Side-chain substitutions in a minibinder against a Mesorhizobium FecR domain protein

The site on the target, a FecR protein domain-containing protein from Mesorhizobium, posed a problem of mixed chemistry. Its strands and flanking loops presented aliphatic and aromatic side chains among threonine hydroxyls, exposed backbone groups and charges of both signs. A binder had to cover the nonpolar surface without leaving buried polar groups unpaired.

Target sequence: MTEKVHFDGNGDRLVIESGGSIIVRNGGNLRAEAGAVIDLPETVEFFAGTSFTLSTRERFVRTTSASAVSIIVPPYASVPFPPGTTRTVLQGGTGQVTFVAGDGVTINTPETLKISKRYATAMVVATDVQDVWDLVGYLEAA

Starting binder sequence: SEAEMAVMRYFTREWKKIGEDMVEELEAVAARGDGAEAEAEMLRIMRKYMPKQGALRDEFFIEMAKAKAAQ

Structure prediction before any mutation:
Amino acid sequence: MTEKVHFDGNGDRLVIESGGSIIVRNGGNLRAEAGAVIDLPETVEFFAGTSFTLSTRERFVRTTSASAVSIIVPPYASVPFPPGTTRTVLQGGTGQVTFVAGDGVTINTPETLKISKRYATAMVVATDVQDVWDLVGYLEAA
Amino acid sequence: SEAEMAVMRYFTREWKKIGEDMVEELEAVAARGDGAEAEAEMLRIMRKYMPKQGALRDEFFIEMAKAKAAQ
């Protein structure tokens, strides 16, 4: 049985096998110094439906629907996103993506809540005020 | 705040510059056809631009923190 978290090479690499994890507890710290590289490729979630509620799992979503798509930003009570959480959406289908504030949620934007065109992206950011998000990106003008 | 909104407008302009390039590349792939090969190329393009978007996101957090401190 191989350990799920182990060193290999001449101790040069820390390997996290399937089912292994690194846990940084509350008050713990993980720091990369200047010049260090952390390369964490994003997974792209493909979504074919018309209503997607943001979750703690998907950081980048590509929609595929030809029908209008709502991206729901849920209240903290439903999904407790920490401040600084970001979620990026790419409008991959012909259906326009609109960001929709969940119950009690405020979404601030310099333009509209709609992605401007197919293949454009926008990002929502959880602010340090609970249930207040900022929306920025390739948005349709007001 | 007005300072925070200014940062959001700046970020949106810069994000659109990156986005225009990415949209052009993805549209070109879509124009050549669809299917598994086209989807793989679209993913490659999306991942090509992700580091640029990430760098801009990092700058956004820095500039928003400055805008809040100036209030």
């Amino acid at each position: 049985m191989t350990e799920k978290v182990h060193f290999d090479g001449n101790g040069d690499r820390l390997v996290i096998e399937s089912g292994g994890s690194i846990i940084v507890r509350n008050g713990g710290n993980l720091r990369a110094e200047a010049g260090a590289v952390i390369d964490l490729p994003e997974t792209v979630e493909f979504f074919a439906g018309t209503s997607f509620t943001l979750s703690t799992r998907e950081r980048f979503v590509r929609t595929t629907s030809a029908s209008a798509v709502s991206i729901i930003v849920p209240p903290y009570a439903s999904v407790p996103f920490p401040p600084g959480t970001t979620r990026t959406v790419l409008q991959g289908g012909t259906g326009q993506v609109t960001f929709v504030a969940g119950d009690g949620v405020t979404i601030n934007t310099p333009e509209t809540l709609k992605i401007s065109k197919r293949y454009a992206t926008a990002m929502v950011v959880a602010t340090d005020v609970q249930d207040v998000w900022d929306l920025v990106g390739y948005l349709e003008a007001a | 705040s007005e300072a925070e909104m200014a940062v959001m407008r700046y970020f949106t302009r810069e994000w659109k510059k990156i986005g225009e390039d990415m949209v052009e590349e993805l549209e070109a792939v879509a124009a050549r056809g669809d299917g598994a090969e086209a989807e793989a190329e679209m993913l490659r393009i999306m991942r090509k631009y992700m580091p640029k978007q990430g760098a801009l996101r990092d700058e956004f957090f820095i500039e928003m923190a400055k805008a809040k401190a100036a209030q």

The 71-residue binder met this site with helices 1 and 2. All structures and binding outcomes described here were computed predictions, and none was measured. In each trial, a script applied one or two mutations to the incumbent, the best design up to that point, and the variant was compared with it.

Trial 1. The mutation M22I replaced a helix 1 methionine that lay at the edge of contact with target L90, Y119 and T121. It was predicted to be neutral, and the incumbent was kept. The isoleucine only grazed target Y119, so exchanging one marginal nonpolar side chain for another probably changed little.

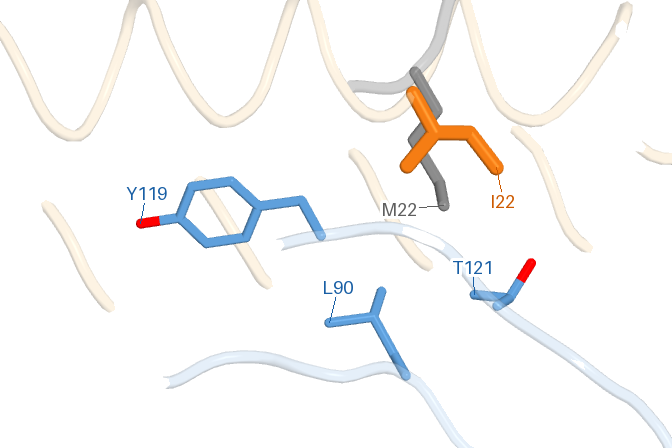
Binder mutation M22I, with the old side chain in gray, the new one in orange, and target L90, Y119 and T121 in blue. Here and below, any dashes link polar atoms that lie close in one sampled model; the text follows the consensus of the predictions, so the two can differ.

Trial 2. E20D shortened a helix 1 glutamate resting against target Y138, and R57D reversed the charge of a helix 2 residue lying on target T86 and M123. Predicted affinity fell, and the pair was discarded. Binder D20 gained a hydrogen bond to target Y138, while D57 retained only target M123. The lost reach at position 57 may have outweighed the new bond, although the mutations were not tested separately.

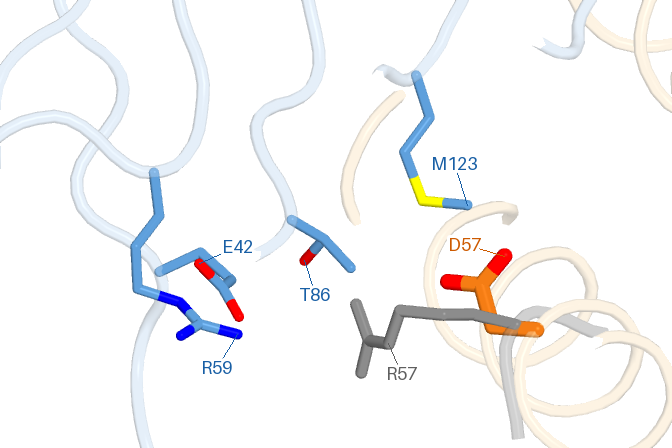
Binder mutation R57D, shown with target E42, R59, T86 and M123.

Trial 3. In helix 2, F60L replaced a binder phenylalanine that skimmed target V125 and V136. Predicted affinity was essentially unchanged, and the phenylalanine stayed. Leucine made similarly faint contact with these residues and with target M123, suggesting that the ring contributed little in this design.

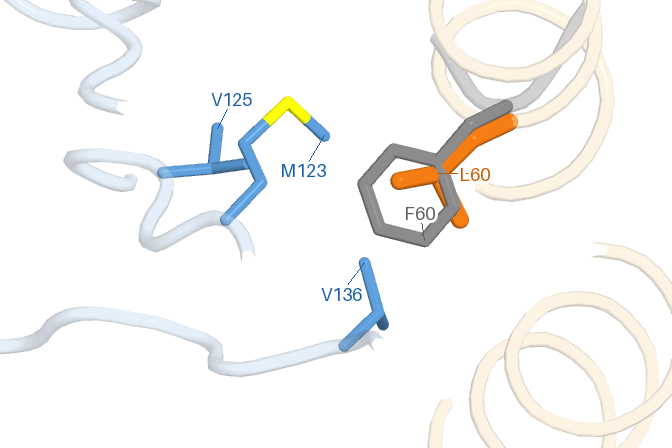
Binder mutation F60L beside target M123, V125 and V136.

Trial 4. W15N replaced a helix 1 tryptophan that hydrogen-bonded to both the backbone and side chain of target T121 and lay against target T121, G137 and Y138. Predicted affinity was much lower, and the incumbent stood. Asparagine reached only target G137, and binder F11 lost contact with target M123 and V136. The small amide evidently could not reproduce the indole's combination of broad surface and well-placed hydrogen bond donor.

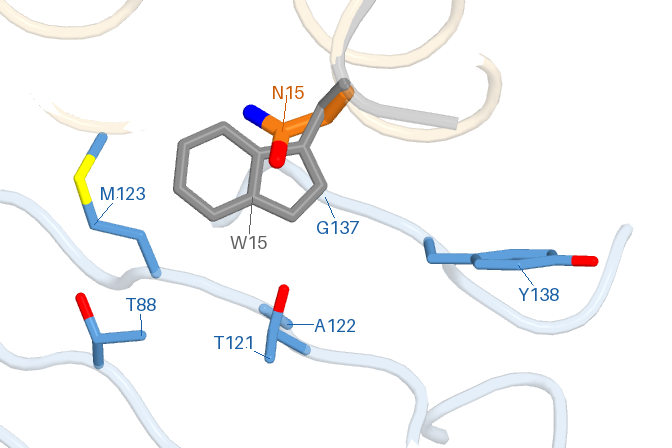
Binder mutation W15N, with target residues including T121, G137 and Y138.

Trial 5. F61D put a carboxylate in place of a helix 2 ring that covered target G84, T86 and V125. The mutation was predicted to be beneficial, and the variant became the incumbent. D61 had no persistent target contact, and binder F11 lost its contacts with target M123 and V136. However, binder R57 gained a hydrogen bond to the backbone of target G84, and binder T12 and W15 picked up target P110 and M123, respectively. Removing the ring may have given the arginine access to that backbone.

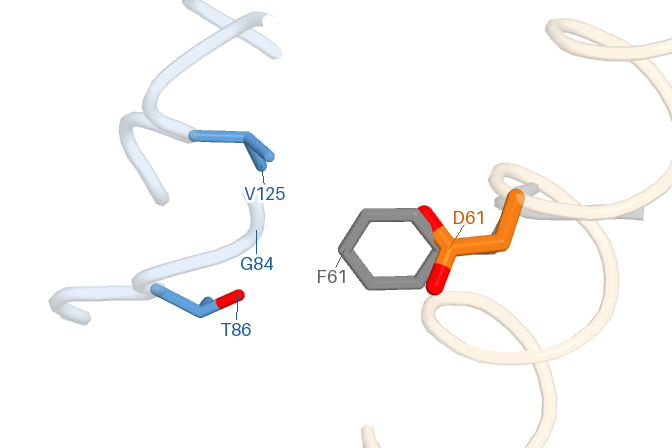
Binder mutation F61D near target G84, T86 and V125.

Trial 6. M42F introduced an aromatic ring in helix 2, where methionine had leaned on target Y119. The predicted effect was strongly negative, and methionine was retained. Phenylalanine contacted target R62 as well as Y119, but neighbouring binder L43 lost contact with target V44. The rigid ring probably disturbed the seating of the helix in a space that suited a flexible chain.

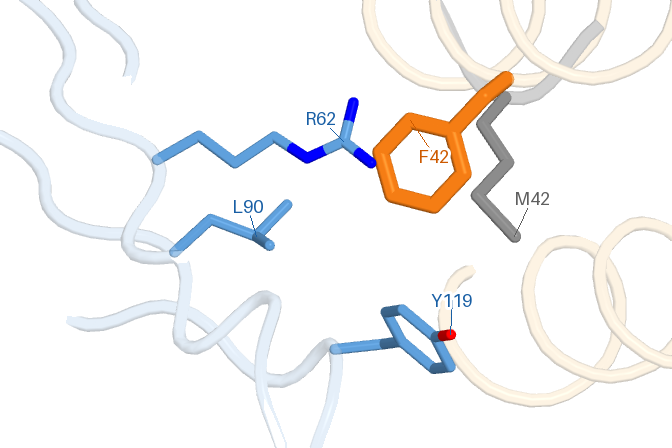
Binder mutation M42F, shown with target R62, L90 and Y119.

Trial 7. L26I altered a helix 1 leucine on target Y119. It was paired with R57M, which replaced the arginine that now hydrogen-bonded to target T86 and the G84 backbone while lying across target T86, M123 and V125. Predicted affinity fell sharply, and neither mutation was kept. Binder I26 still met target Y119, but M57 touched only target M123, and binder W15 lost its packing against target T121. Loss of the guanidinium hydrogen bonds was a plausible cause, though L26I could also have contributed.

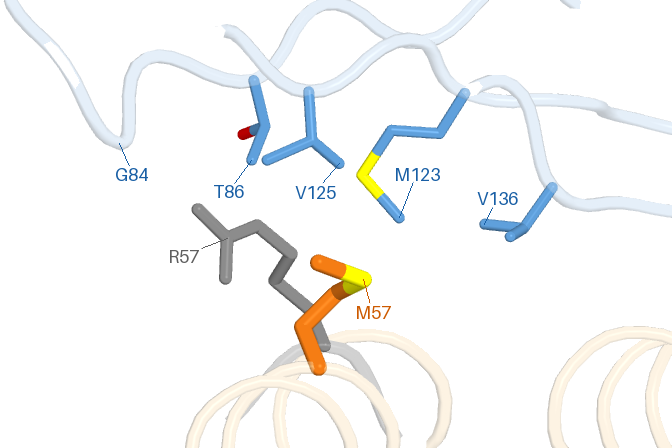
Binder mutation R57M, with target G84, T86, M123, V125 and V136.

Trial 8. M42K placed a positive charge at the helix 2 position where methionine adjoined target Y119. The change was expected to reduce affinity and was rejected. Lysine formed a hydrogen bond to target Y119 but came close to target R62 and R118. Repulsion from these arginines likely cost more than the bond returned.

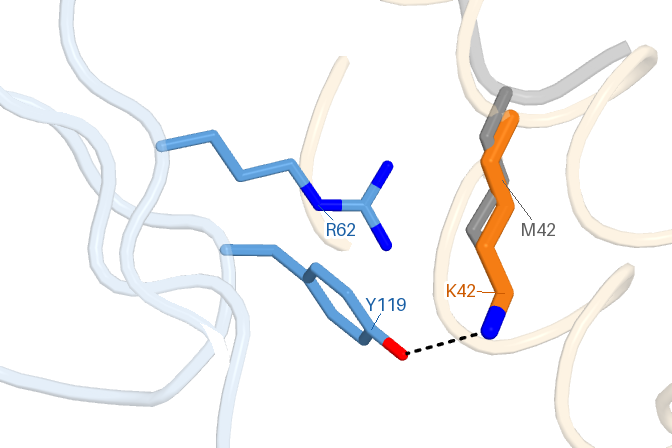
Binder mutation M42K beside target R62 and Y119.

Trial 9. M22E made an acid of the helix 1 methionine that brushed target L90, Y119 and T121. Predicted affinity rose, and the mutation joined F61D in the incumbent. Glutamate made only glancing contact with target L90 and T121, so the contacts did not explain the gain. Longer-range attraction to the site's basic residues was one possibility, consistent with the neutral result for uncharged isoleucine.

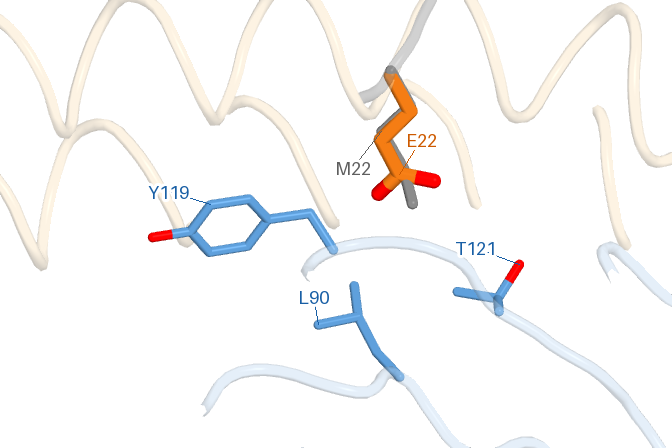
Binder mutation M22E near target L90, Y119 and T121.

Trial 10. E20R and L26K introduced basic side chains into helix 1, replacing residues that rested on target Y138 and Y119, respectively. Together they were predicted to be strongly deleterious, and both were dropped. Binder K26 remained on target Y119, but R20 scarcely reached target Y138, and binder T12, V23 and L43 each lost some packing. Added positive charge may have been unfavourable near the target's K117 and R118 loop, but neither mutation could be singled out.

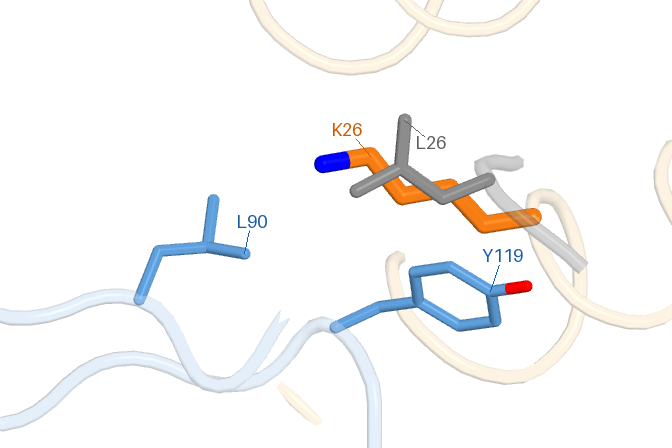
Binder mutation L26K, shown with target L90 and Y119.

Trial 11. E20P replaced the binder glutamate on target Y138, while R57D replaced the arginine spanning target G84, T86, M123 and V125. Predicted affinity was far lower, leaving the incumbent in place. Proline made little contact with target Y138, and aspartate kept only target M123, without the arginine's hydrogen bonds. Those losses probably mattered, and proline, which lacks a backbone amide hydrogen, may also have strained helix 1.

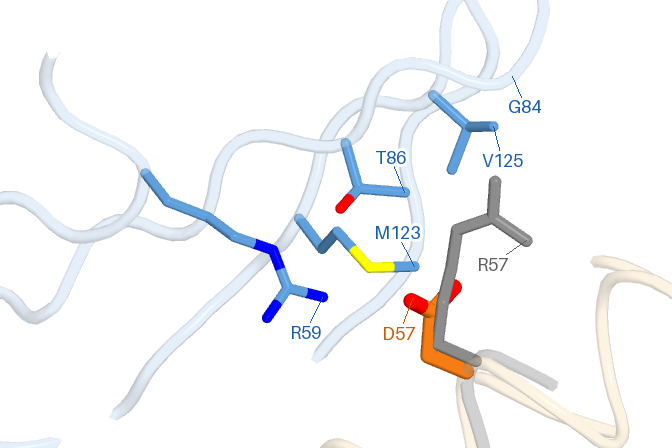
Binder mutation R57D, with target R59, G84, T86, M123 and V125.

Trial 12. E39W replaced a helix 2 glutamate that formed a salt bridge with target R62. The predicted effect was negligible, and the mutation was not adopted. Tryptophan lay against target F46 and R62, so the new packing apparently made up for the lost ion pair.

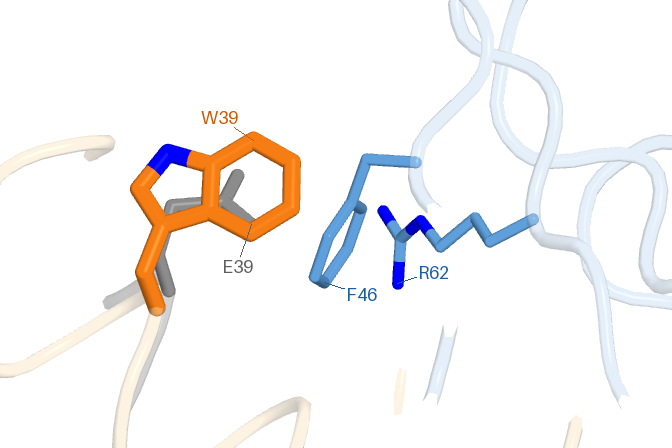
Binder mutation E39W beside target F46 and R62.

Trial 13. W15T substituted a small, branched residue for the tryptophan that hydrogen-bonded to target T121 and covered target T121, M123 and G137. This was expected to reduce affinity greatly, and tryptophan was retained. Threonine contacted only target G137, and binder Q53 also lost its hydrogen bond to target T121. As with asparagine, a polar group seemed of little use without the indole's reach and surface.

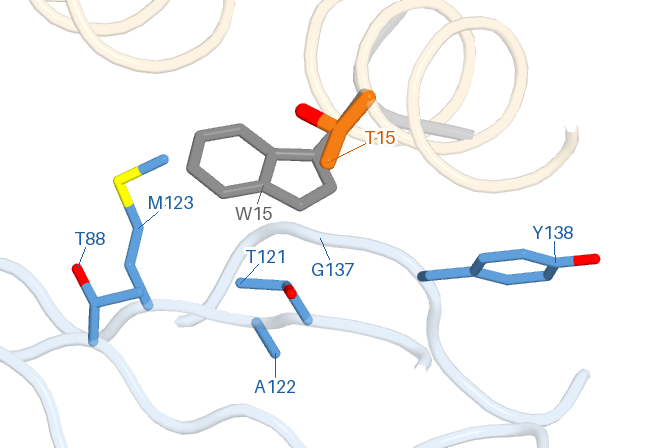
Binder mutation W15T, with target residues including T121, M123 and G137.

Trial 14. V23I enlarged a helix 1 valine nestled among target K117, Y119, A120 and Y138. Predicted affinity stayed about level, and the incumbent was unchanged. Isoleucine had the same partners, while binder T12 lost its contact with target P110 and its hydrogen bond to the target G137 backbone. The extra carbon appeared to be accommodated without net benefit.

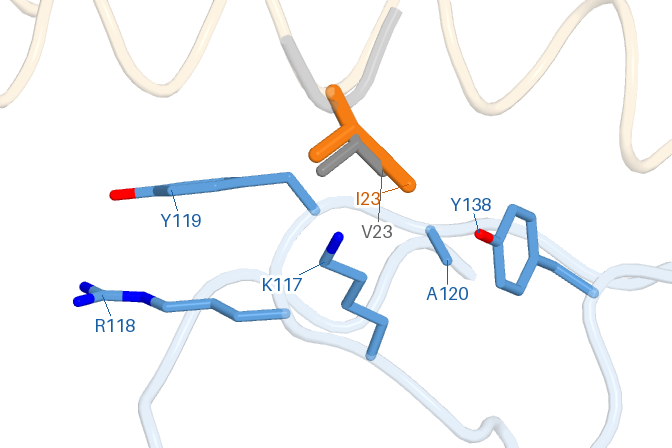
Binder mutation V23I among target K117, R118, Y119, A120 and Y138.

Trial 15. R57Y, made alone, replaced the binder arginine that hydrogen-bonded to target G84 and T86 and extended over target M123 and V125. Predicted affinity was lower, and arginine was kept. Tyrosine preserved the packing against target T86, M123 and V125 but formed neither hydrogen bond. This suggested that the arginine's polar end contributed something beyond surface coverage, in keeping with the paired trials at this position.

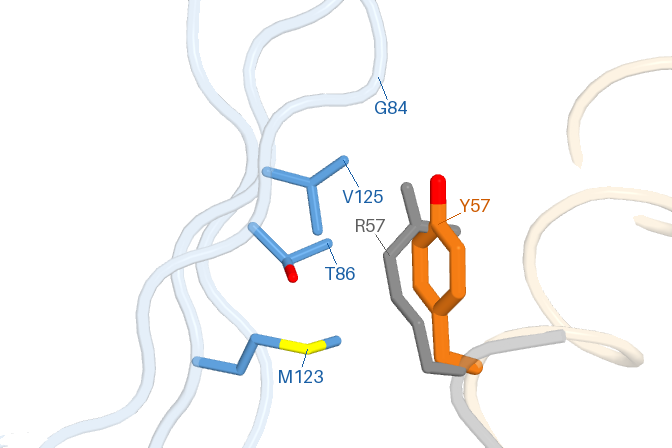
Binder mutation R57Y, shown with target G84, T86, M123 and V125.

Trial 16. M8L replaced a helix 1 methionine contacting target N108, P110, D134 and V136, and M46I replaced a helix 2 methionine contacting target V44, F60, R62 and L90. The pair was expected to enhance affinity, and both mutations entered the incumbent. Binder L8 gave up target V136 and binder I46 gave up target V44, each keeping its other partners. Meanwhile, binder W15 gained target V136, and binder F60 settled onto target V125 and D134. The shorter, branched side chains may have allowed a closer fit elsewhere, but their separate contributions were unresolved.

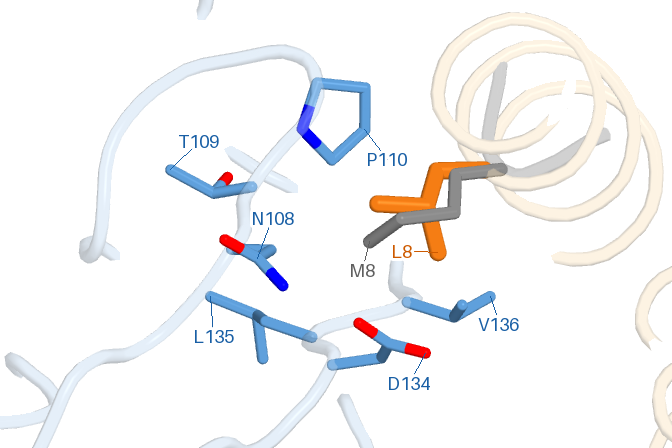
Binder mutation M8L, with target residues including N108, P110, D134 and V136.

Trial 17. I46P replaced the helix 2 isoleucine that sat against target F60, R62 and L90. The mutation was predicted to be deleterious and was not carried forward. Proline retained only target L90. Although the backbone of binder M42 gained a hydrogen bond to target R62, binder E39 lost its salt bridge to that arginine, and binder A30 and L43 lost target Y119 and V44, respectively. Reduced nonpolar coverage and distortion of the helix were both plausible causes.

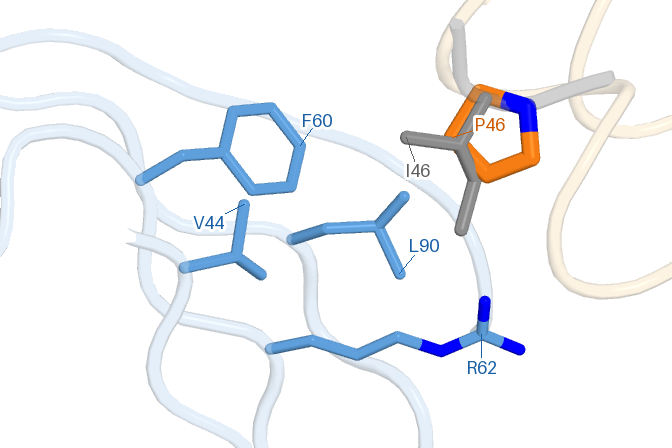
Binder mutation I46P near target V44, F60, R62 and L90.

The best design overall came from trial 16 and carried M8L, M22E, M46I and F61D. Its predicted affinity was much higher than that of the starting design, and its interface was modelled with confidence.

Final binder sequence: SEAEMAVLRYFTREWKKIGEDEVEELEAVAARGDGAEAEAEMLRIIRKYMPKQGALRDEFDIEMAKAKAAQ

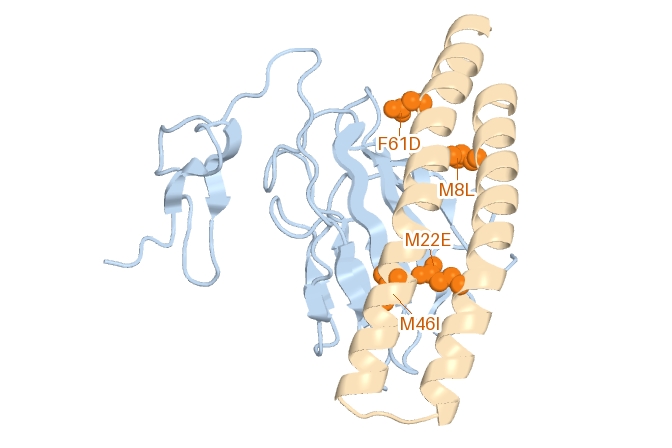
The final complex, with the target in pale blue, the binder in pale orange, and the side chains that differ from the start as orange spheres.

Taken together, the predictions favored a binder anchored by large side chains that combined packing with hydrogen bonds to the target's strands. Tryptophan at binder position 15 did this at target T121, supported by binder Q53, and arginine at position 57 did so at target G84 and T86. Around these anchors, the favored design used medium-sized nonpolar residues: binder V23, L26 and M42 around target Y119, binder I46 against target F60, R62 and L90, and binder L8 beside target P110. The last two were favored as a pair. Acidic residues were preferred at binder positions 22 and 61 despite little or no direct contact, while position 39 accepted either a salt bridge or aromatic packing at target R62. Conservative nonpolar exchanges were tolerated at binder positions 23 and 60.

The predictions disfavored small polar residues at binder position 15, loss of the arginine at 57, phenylalanine or lysine at 42, and proline at 46. Proline at 20 and basic residues at 20 and 26 also appeared best avoided, although that evidence came only from paired mutations.